How does a small helical protein hold on to a surface where charges of both signs sit among small nonpolar patches? This site on a NUDIX hydrolase mixes aspartates and arginines with alanines, glycines and leucines, spread over strands and loops, and a binder has to accommodate them all at once.

The target sequence is: MARSPRTPDPGRRPIPAAIAVVIRAQHVLLVRRANPPDAGRWGFPGGKIDFGESIEQAAQRELLEETGVRGEARQVFTAVDAFDHALSGELRQHFLLVAVLCRYLGGEPAGGDDALDAQWFPLDALDASDLALSHDVARVAREGARLARTPGAITPGGSRPP

The starting binder, 70 residues long, is: MIKLTEEERRELFYYLFYEFYDDYPKKNGISLRELLLSIDDIKEKKRIAREFFREFDAYADKVIAEVESR

Predicted complex (target, then binder):
Amino acid sequence: MARSPRTPDPGRRPIPAAIAVVIRAQHVLLVRRANPPDAGRWGFPGGKIDFGESIEQAAQRELLEETGVRGEARQVFTAVDAFDHALSGELRQHFLLVAVLCRYLGGEPAGGDDALDAQWFPLDALDASDLALSHDVARVAREGARLARTPGAITPGGSRPP
Amino acid sequence: MIKLTEEERRELFYYLFYEFYDDYPKKNGISLRELLLSIDDIKEKKRIAREFFREFDAYADKVIAEVESR
Repeated sequence: MARSPRTPDPGRRPIPAAIAVVIRAQHVLLVRRANPPDAGRWGFPGGKIDFGESIEQAAQRELLEETGVRGEARQVFTAVDAFDHALSGELRQHFLLVAVLCRYLGGEPAGGDDALDAQWFPLDALDASDLALSHDVARVAREGARLARTPGAITPGGSRPP
Repeated sequence: MIKLTEEERRELFYYLFYEFYDDYPKKNGISLRELLLSIDDIKEKKRIAREFFREFDAYADKVIAEVESR
């Protein structure tokens, strides 16, 4: 089937979302969700940013809702695109995922809300060819891990509540 | 030697996931999502979810391999 129309649709915009990157003991927390994008694949806990909600608040909220893990947002450090295509090849949704490094505060991960499962993965296992990972997961997880090891790289105000 | 493109493999994976996931309530009388949300015991949640995905992953791998072996 043909891809999206040639003419841009000015009424359609990327959907802003936050993802929580939680690093603990050389592991990263991932969820396996039932909804697009990347349904059935492992990706970061996260979701759409609510109107009036900060990126940090969204990351913390989604982390708790999807996994039962409590985390403290420390740093926004990257953003990635996530594209959801129909079987026809038509682009249905475009997410802008803003990655937030979060410090683990507690909780045993388990699936919740949109996430069917939640699990810690060793960082050195993310390149295994048989893992069903969403795009960019290994790259983003490693960057988050690098930043977690260098606390002085965190920008001013990263620990201050509003 | 026929290989799916990465995009084609991703789309087949999505199709198989939804087929498998939507079949779950037919067999069990409740969707997987609803079942997992109803369970307080974290060990039991994990057991159920991981059993589902082990079965799905095996199914998807088999189908993709059969398509690519043609």

All structures and binding effects here are computed, not measured. Each step makes one or two replacements in the reference, the best binder so far, beginning with the starting design.

Which way does F53Q shift affinity for the target? Downward, the prediction says. On binder helix 3, Phe53 rests against the target's Arg32 and Leu116. The variant has no reliable pose, perhaps because a polar amide cannot cover that patch as a ring does.

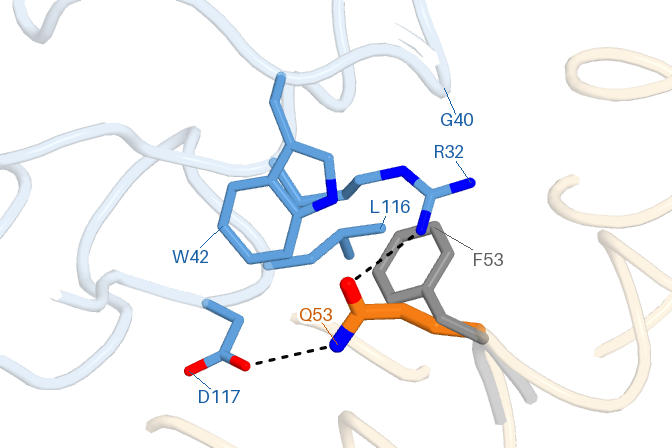
F53Q is shown near target Arg32 and Leu116, with the old side chain gray, the new one orange and target residues blue. Each close-up shows one of several predicted models, with close polar atoms joined by dashes; some don't hold up in repeat predictions, and the text doesn't count them.

How does F13M+L37Q rate as a change to binding? Harmful, by prediction. Binder Phe13 lies against the target's Gly40, Arg41 and Ala132, while binder Leu37 meets target Gly112. Both give way to flexible chains, and with no dependable pose for the pair, neither can be singled out.

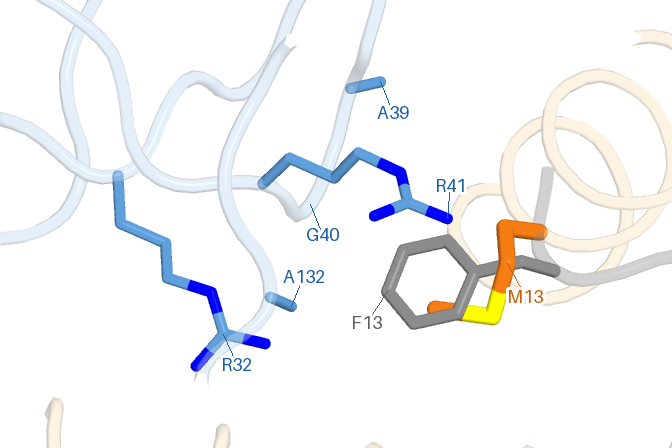
F13M is shown with target Gly40, Arg41 and Ala132.

Would L32N+L37Y make binding worse or better? Far worse, as modelled. These helix 2 leucines touch the target's Leu116 and Gly112, respectively. The variant cannot be placed with confidence; added polarity at one position or bulk at the other may be responsible.

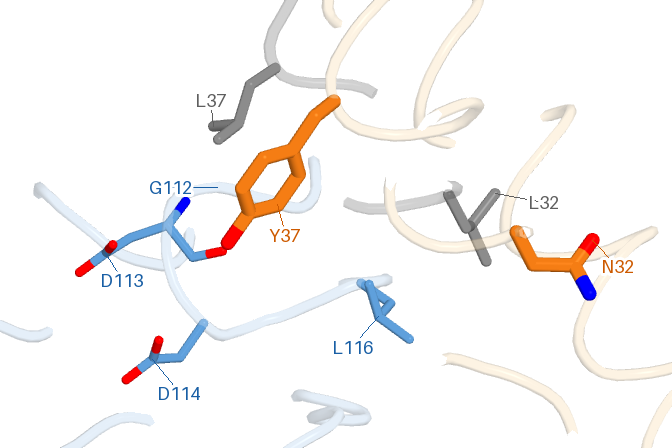
L32N+L37Y is laid onto the reference pose beside target Gly112, Asp113 and Leu116.

Where does F17L+R50D send affinity? Sharply down, in the prediction. Binder Phe17 covers the target's Ala34, Ala39 and Gly40, and binder Arg50 forms a salt bridge with target Asp117. No clear pose emerges, plausibly because the step both removes a ring and puts an acid opposite an acid.

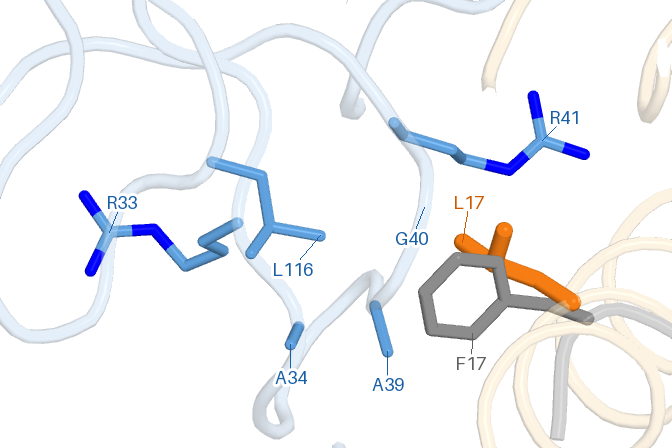
F17L is laid onto the reference pose near target Ala34, Ala39 and Gly40.

What is the verdict on R10Y? Beneficial for predicted binding. On helix 1, Arg10 pairs with target Asp38 and contacts target His135, but sits near the target's positive Arg41. Tyrosine lies against all three, hydrogen bonding to Asp38 and the His135 backbone. Less repulsion and more packing probably outweigh the lost salt bridge. Elsewhere, binder Tyr14 gains a hydrogen bond to target Asp84, while binder Phe13 and Leu32 lose some packing. R10Y is carried forward in the new reference.

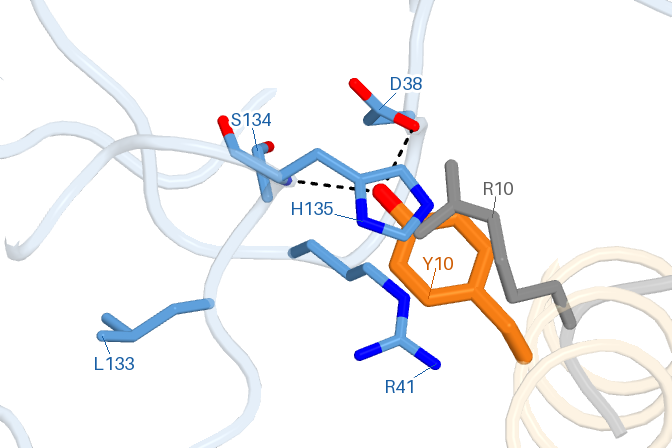
R10Y is shown with target Asp38, Arg41 and His135.

Would E11Q+L36V help or hurt binding? It is predicted to hurt. Binder position 11 only grazes target His85 either way, but the shorter Val36 nearly loses the contact Leu36 makes with target Leu116. That is the likelier cause, though not isolated, and renewed packing by binder Leu32 and Leu37 does not compensate.

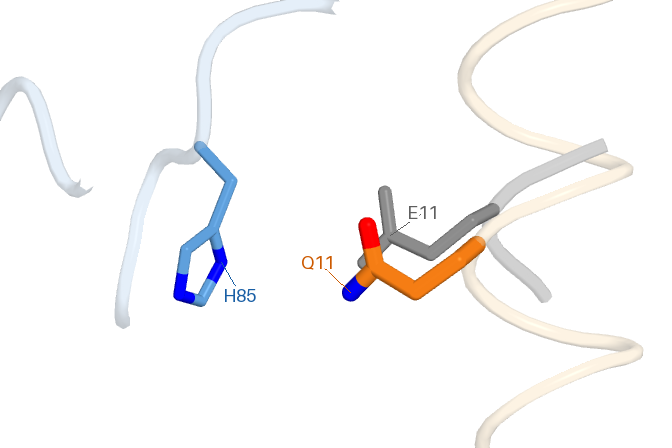
E11Q is shown beside target His85.

In which direction does L36F move affinity? Downward, as computed. The ring still meets target Leu116, and binder Ala49 joins it there. However, binder Tyr10 loses packing with target Asp38 and its bond to the target's His135 backbone, and binder Tyr14 leaves target Ala39. Extra bulk on helix 2 may shift how helix 1 sits.

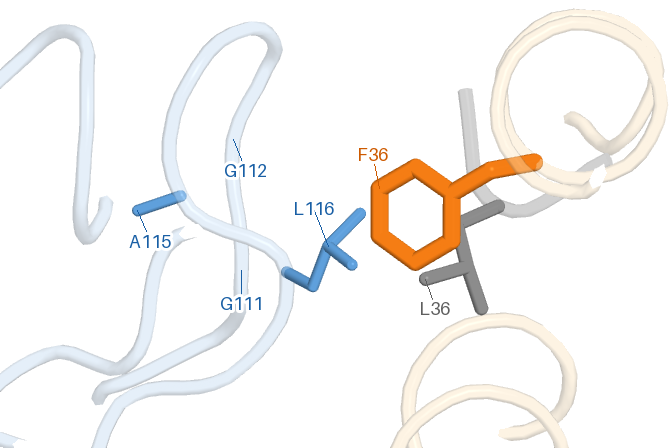
L36F is shown with target Gly112, Ala115 and Leu116.

How should F13W be rated? Harmful to expected binding. Tryptophan keeps phenylalanine's contacts with target Arg41 and Ala132 and adds target Gly40, so the contacts do not explain the decline.

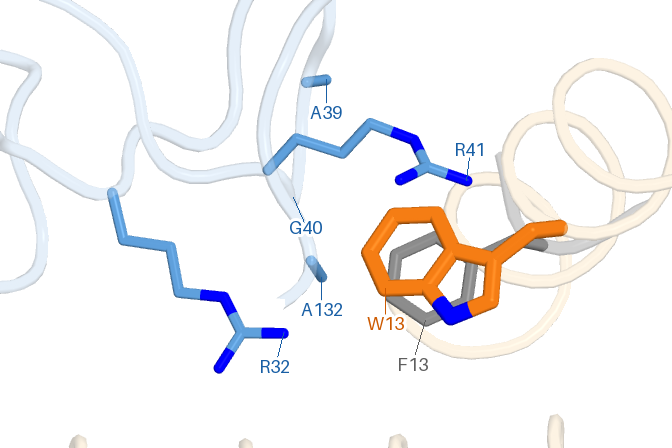
F13W is shown with target Gly40, Arg41 and Ala132.

Is binding better or worse with Y10A+L36K? Much worse, by prediction, and no trustworthy pose remains. Alanine removes the ring and hydroxyl that engage target Asp38, Arg41 and His135, while lysine brings a charge to the position facing target Leu116. Either could be costly.

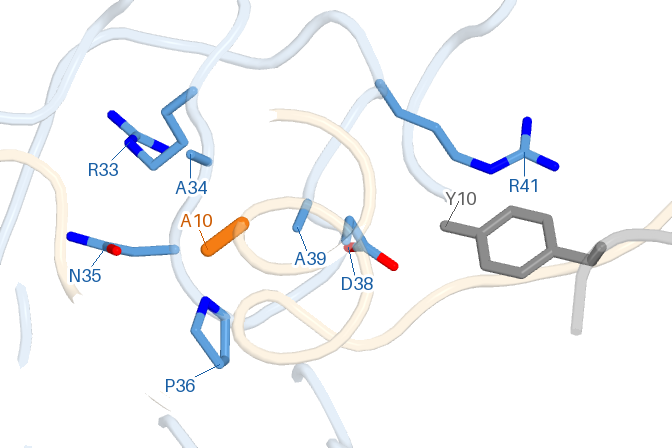
Y10A is laid onto the reference pose, with target Asp38, Ala39 and Arg41.

Which way does affinity go with F13L+L37R? Steeply downward, as modelled. Binder Arg37 turns a marginal contact with target Asp113 into a salt bridge, but binder Leu13 loses target Ala132 and scarcely reaches target Arg41. Binder Tyr10 also lets go of target His135. The disruption along helix 1 seems to outweigh the new charge pair.

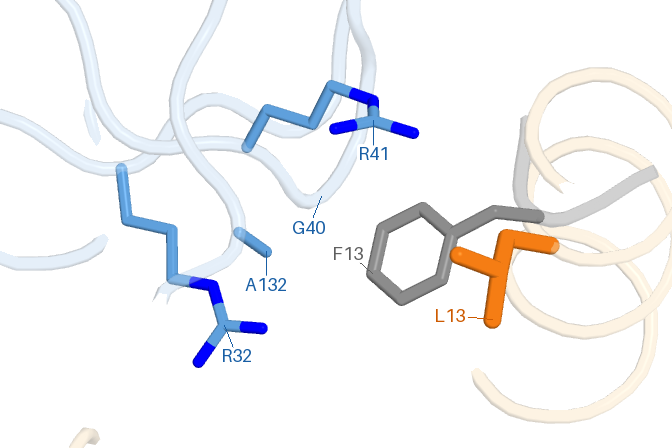
F13L is shown with target Gly40, Arg41 and Ala132.

How does L37H rate? Neutral for predicted binding. Where leucine only brushes target Asp113, histidine rests against it and hydrogen bonds to its backbone. The added contacts bring no clear benefit, and the reference keeps Leu37.

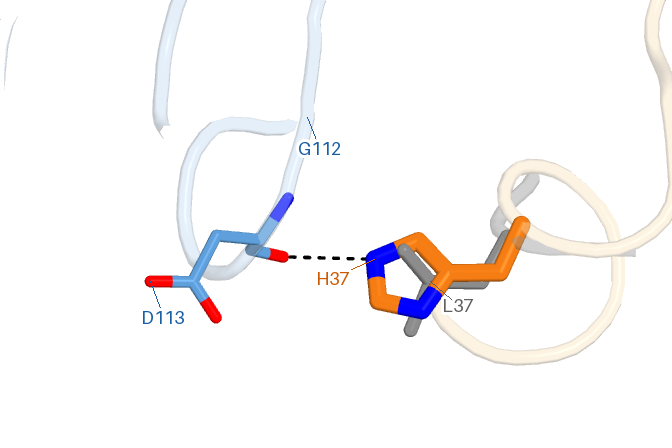
L37H is shown beside target Gly112 and Asp113.

Would F17Y+R33H weaken or strengthen binding? It is expected to weaken it greatly. Tyrosine adds a hydroxyl where binder Phe17 covers target Ala34, Ala39 and Gly40. Histidine, shorter and mostly neutral, is unlikely to keep binder Arg33's salt bridges to target Asp113 and Asp114. Without a reliable pose, both remain suspects.

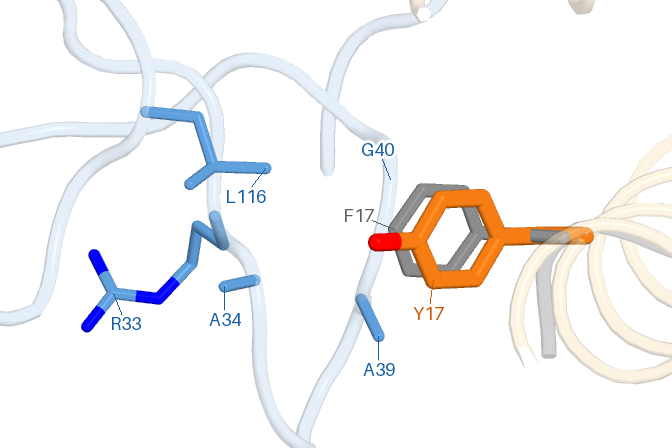
F17Y is shown with target Ala34, Ala39 and Gly40.

Does K45R push affinity up or down? Neither; predicted affinity is about unchanged. Binder Lys45 hydrogen bonds to the backbone of target Gly111, whereas arginine merely skims target Ala110 and Gly111. That bond appears dispensable, though the reference retains lysine.

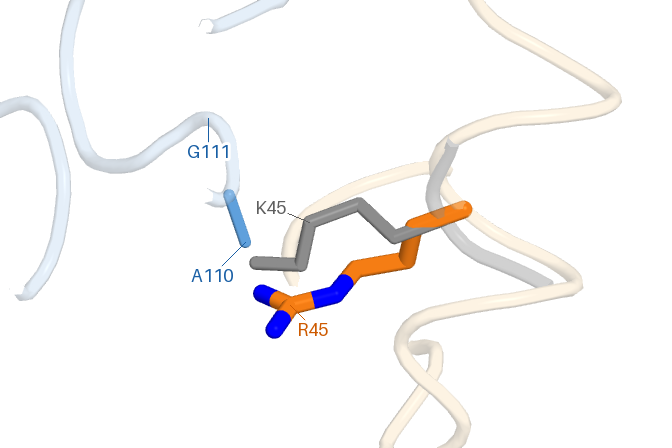
K45R is shown beside target Ala110 and Gly111.

What does E11G+F13L do for binding? It is very harmful, as computed. Binder Glu11 has only a faint contact with target His85 to lose, but binder Phe13 covers target Arg41 and Ala132, and neither new residue holds a steady contact. Losing the ring is a plausible cause, although glycine may also destabilize helix 1.

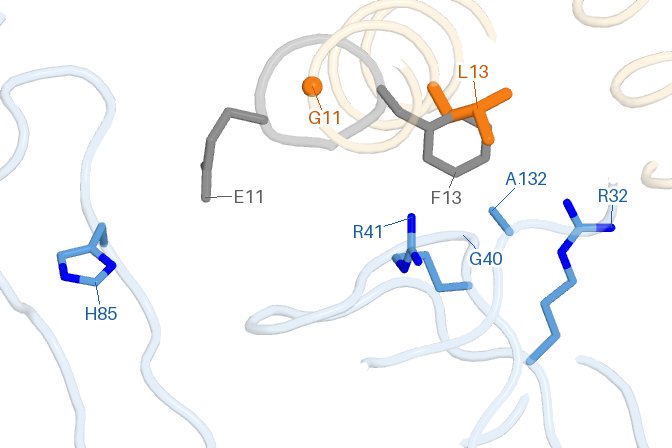
E11G+F13L is shown with target Arg41, His85 and Ala132.

Would Y14E+E51K make binding worse or better? Far better, the prediction says. Like Tyr14, binder Glu14 lies against target Asp38 and Ala39, but it also hydrogen bonds to their backbones and forms a salt bridge with target Arg92. In exchange, the hydrogen bond to target Asp84 becomes a close approach of like charges. Binder Tyr10 trades its earlier hydrogen bonds for one to the target's Leu133 backbone, and binder Phe13 regains target Gly40.

Position 51 makes no lasting contact before or after, so Glu14 is the likelier contributor, but Lys51 could act through overall charge or helix stability. Both replacements enter the reference.

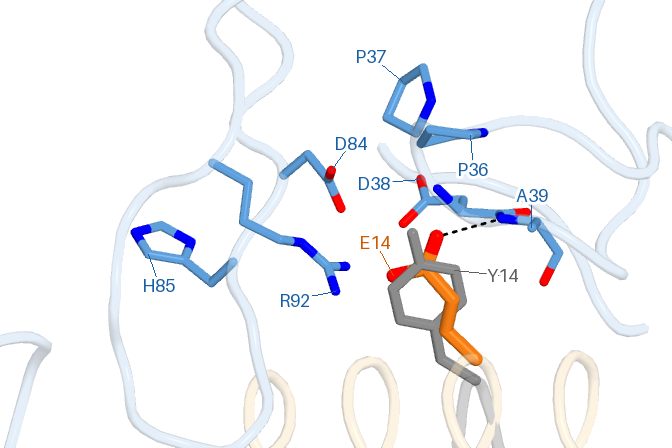
Y14E is shown with target Asp38, Ala39, Asp84 and Arg92.

Where does R33A+D57S take affinity? Far lower, by prediction, with no convincing pose. Binder Arg33 pairs with target Asp113, and binder Asp57 with target Arg32. Small neutral side chains can make neither salt bridge, which suggests that at least one of the pairs matters.

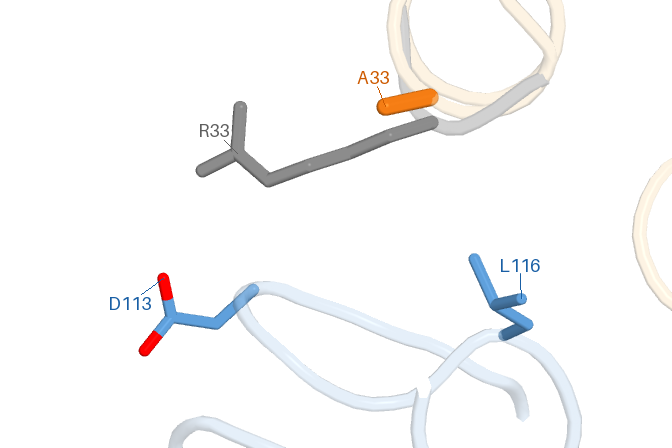
R33A is laid onto the reference pose near target Asp113 and Leu116.

How does R33Y rate as a replacement? Harmful to modelled binding. Tyrosine touches target Asp113 but cannot replace arginine's salt bridge. Binder Phe13 also loses target Gly40, and binder Ile42 loses target Glu108. Positive charge seems to suit this position better than packing alone.

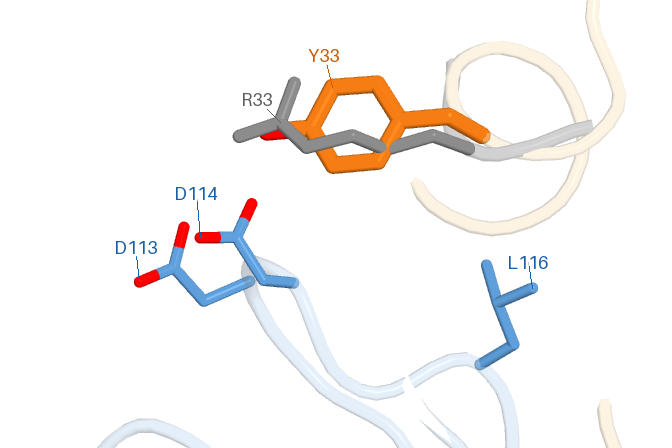
R33Y is shown with target Asp113, Asp114 and Leu116.

The best design overall carries R10Y+Y14E+E51K and is predicted to bind far better than the start, with a confidently modelled interface.

Its sequence is: MIKLTEEERYELFEYLFYEFYDDYPKKNGISLRELLLSIDDIKEKKRIARKFFREFDAYADKVIAEVESR

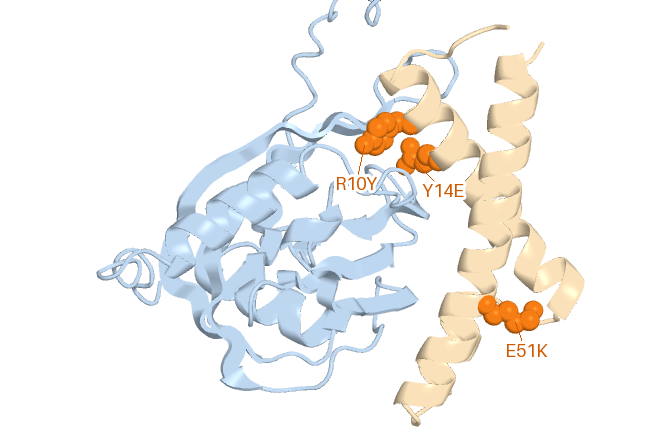
The final complex is shown with the target pale blue, the binder pale orange and the R10Y+Y14E+E51K side chains as orange spheres.

For this target, the predictions favor a helix 1 that combines rings with a well-placed acid. Binder Tyr10 suits the mixed charges of target Asp38 and Arg41, Phe13 and Phe17 cover the nearby alanines and glycine, and Glu14, tested only alongside Lys51, reaches target Arg92. On helices 2 and 3, they favor nonpolar Leu36 and Phe53 against target Leu116, surrounded by complementary charges: binder Arg33, Arg50 and Asp57 facing target Asp113, Asp117 and Arg32, respectively. The support for Phe17, Arg50 and Asp57 comes only from paired replacements.

Binder positions 37 and 45 have some latitude, accepting histidine and arginine, respectively. What the predictions discourage is resizing the side chains at 13 and 36, putting polar groups on the nonpolar patches, and giving up the salt bridges that those three charged residues make.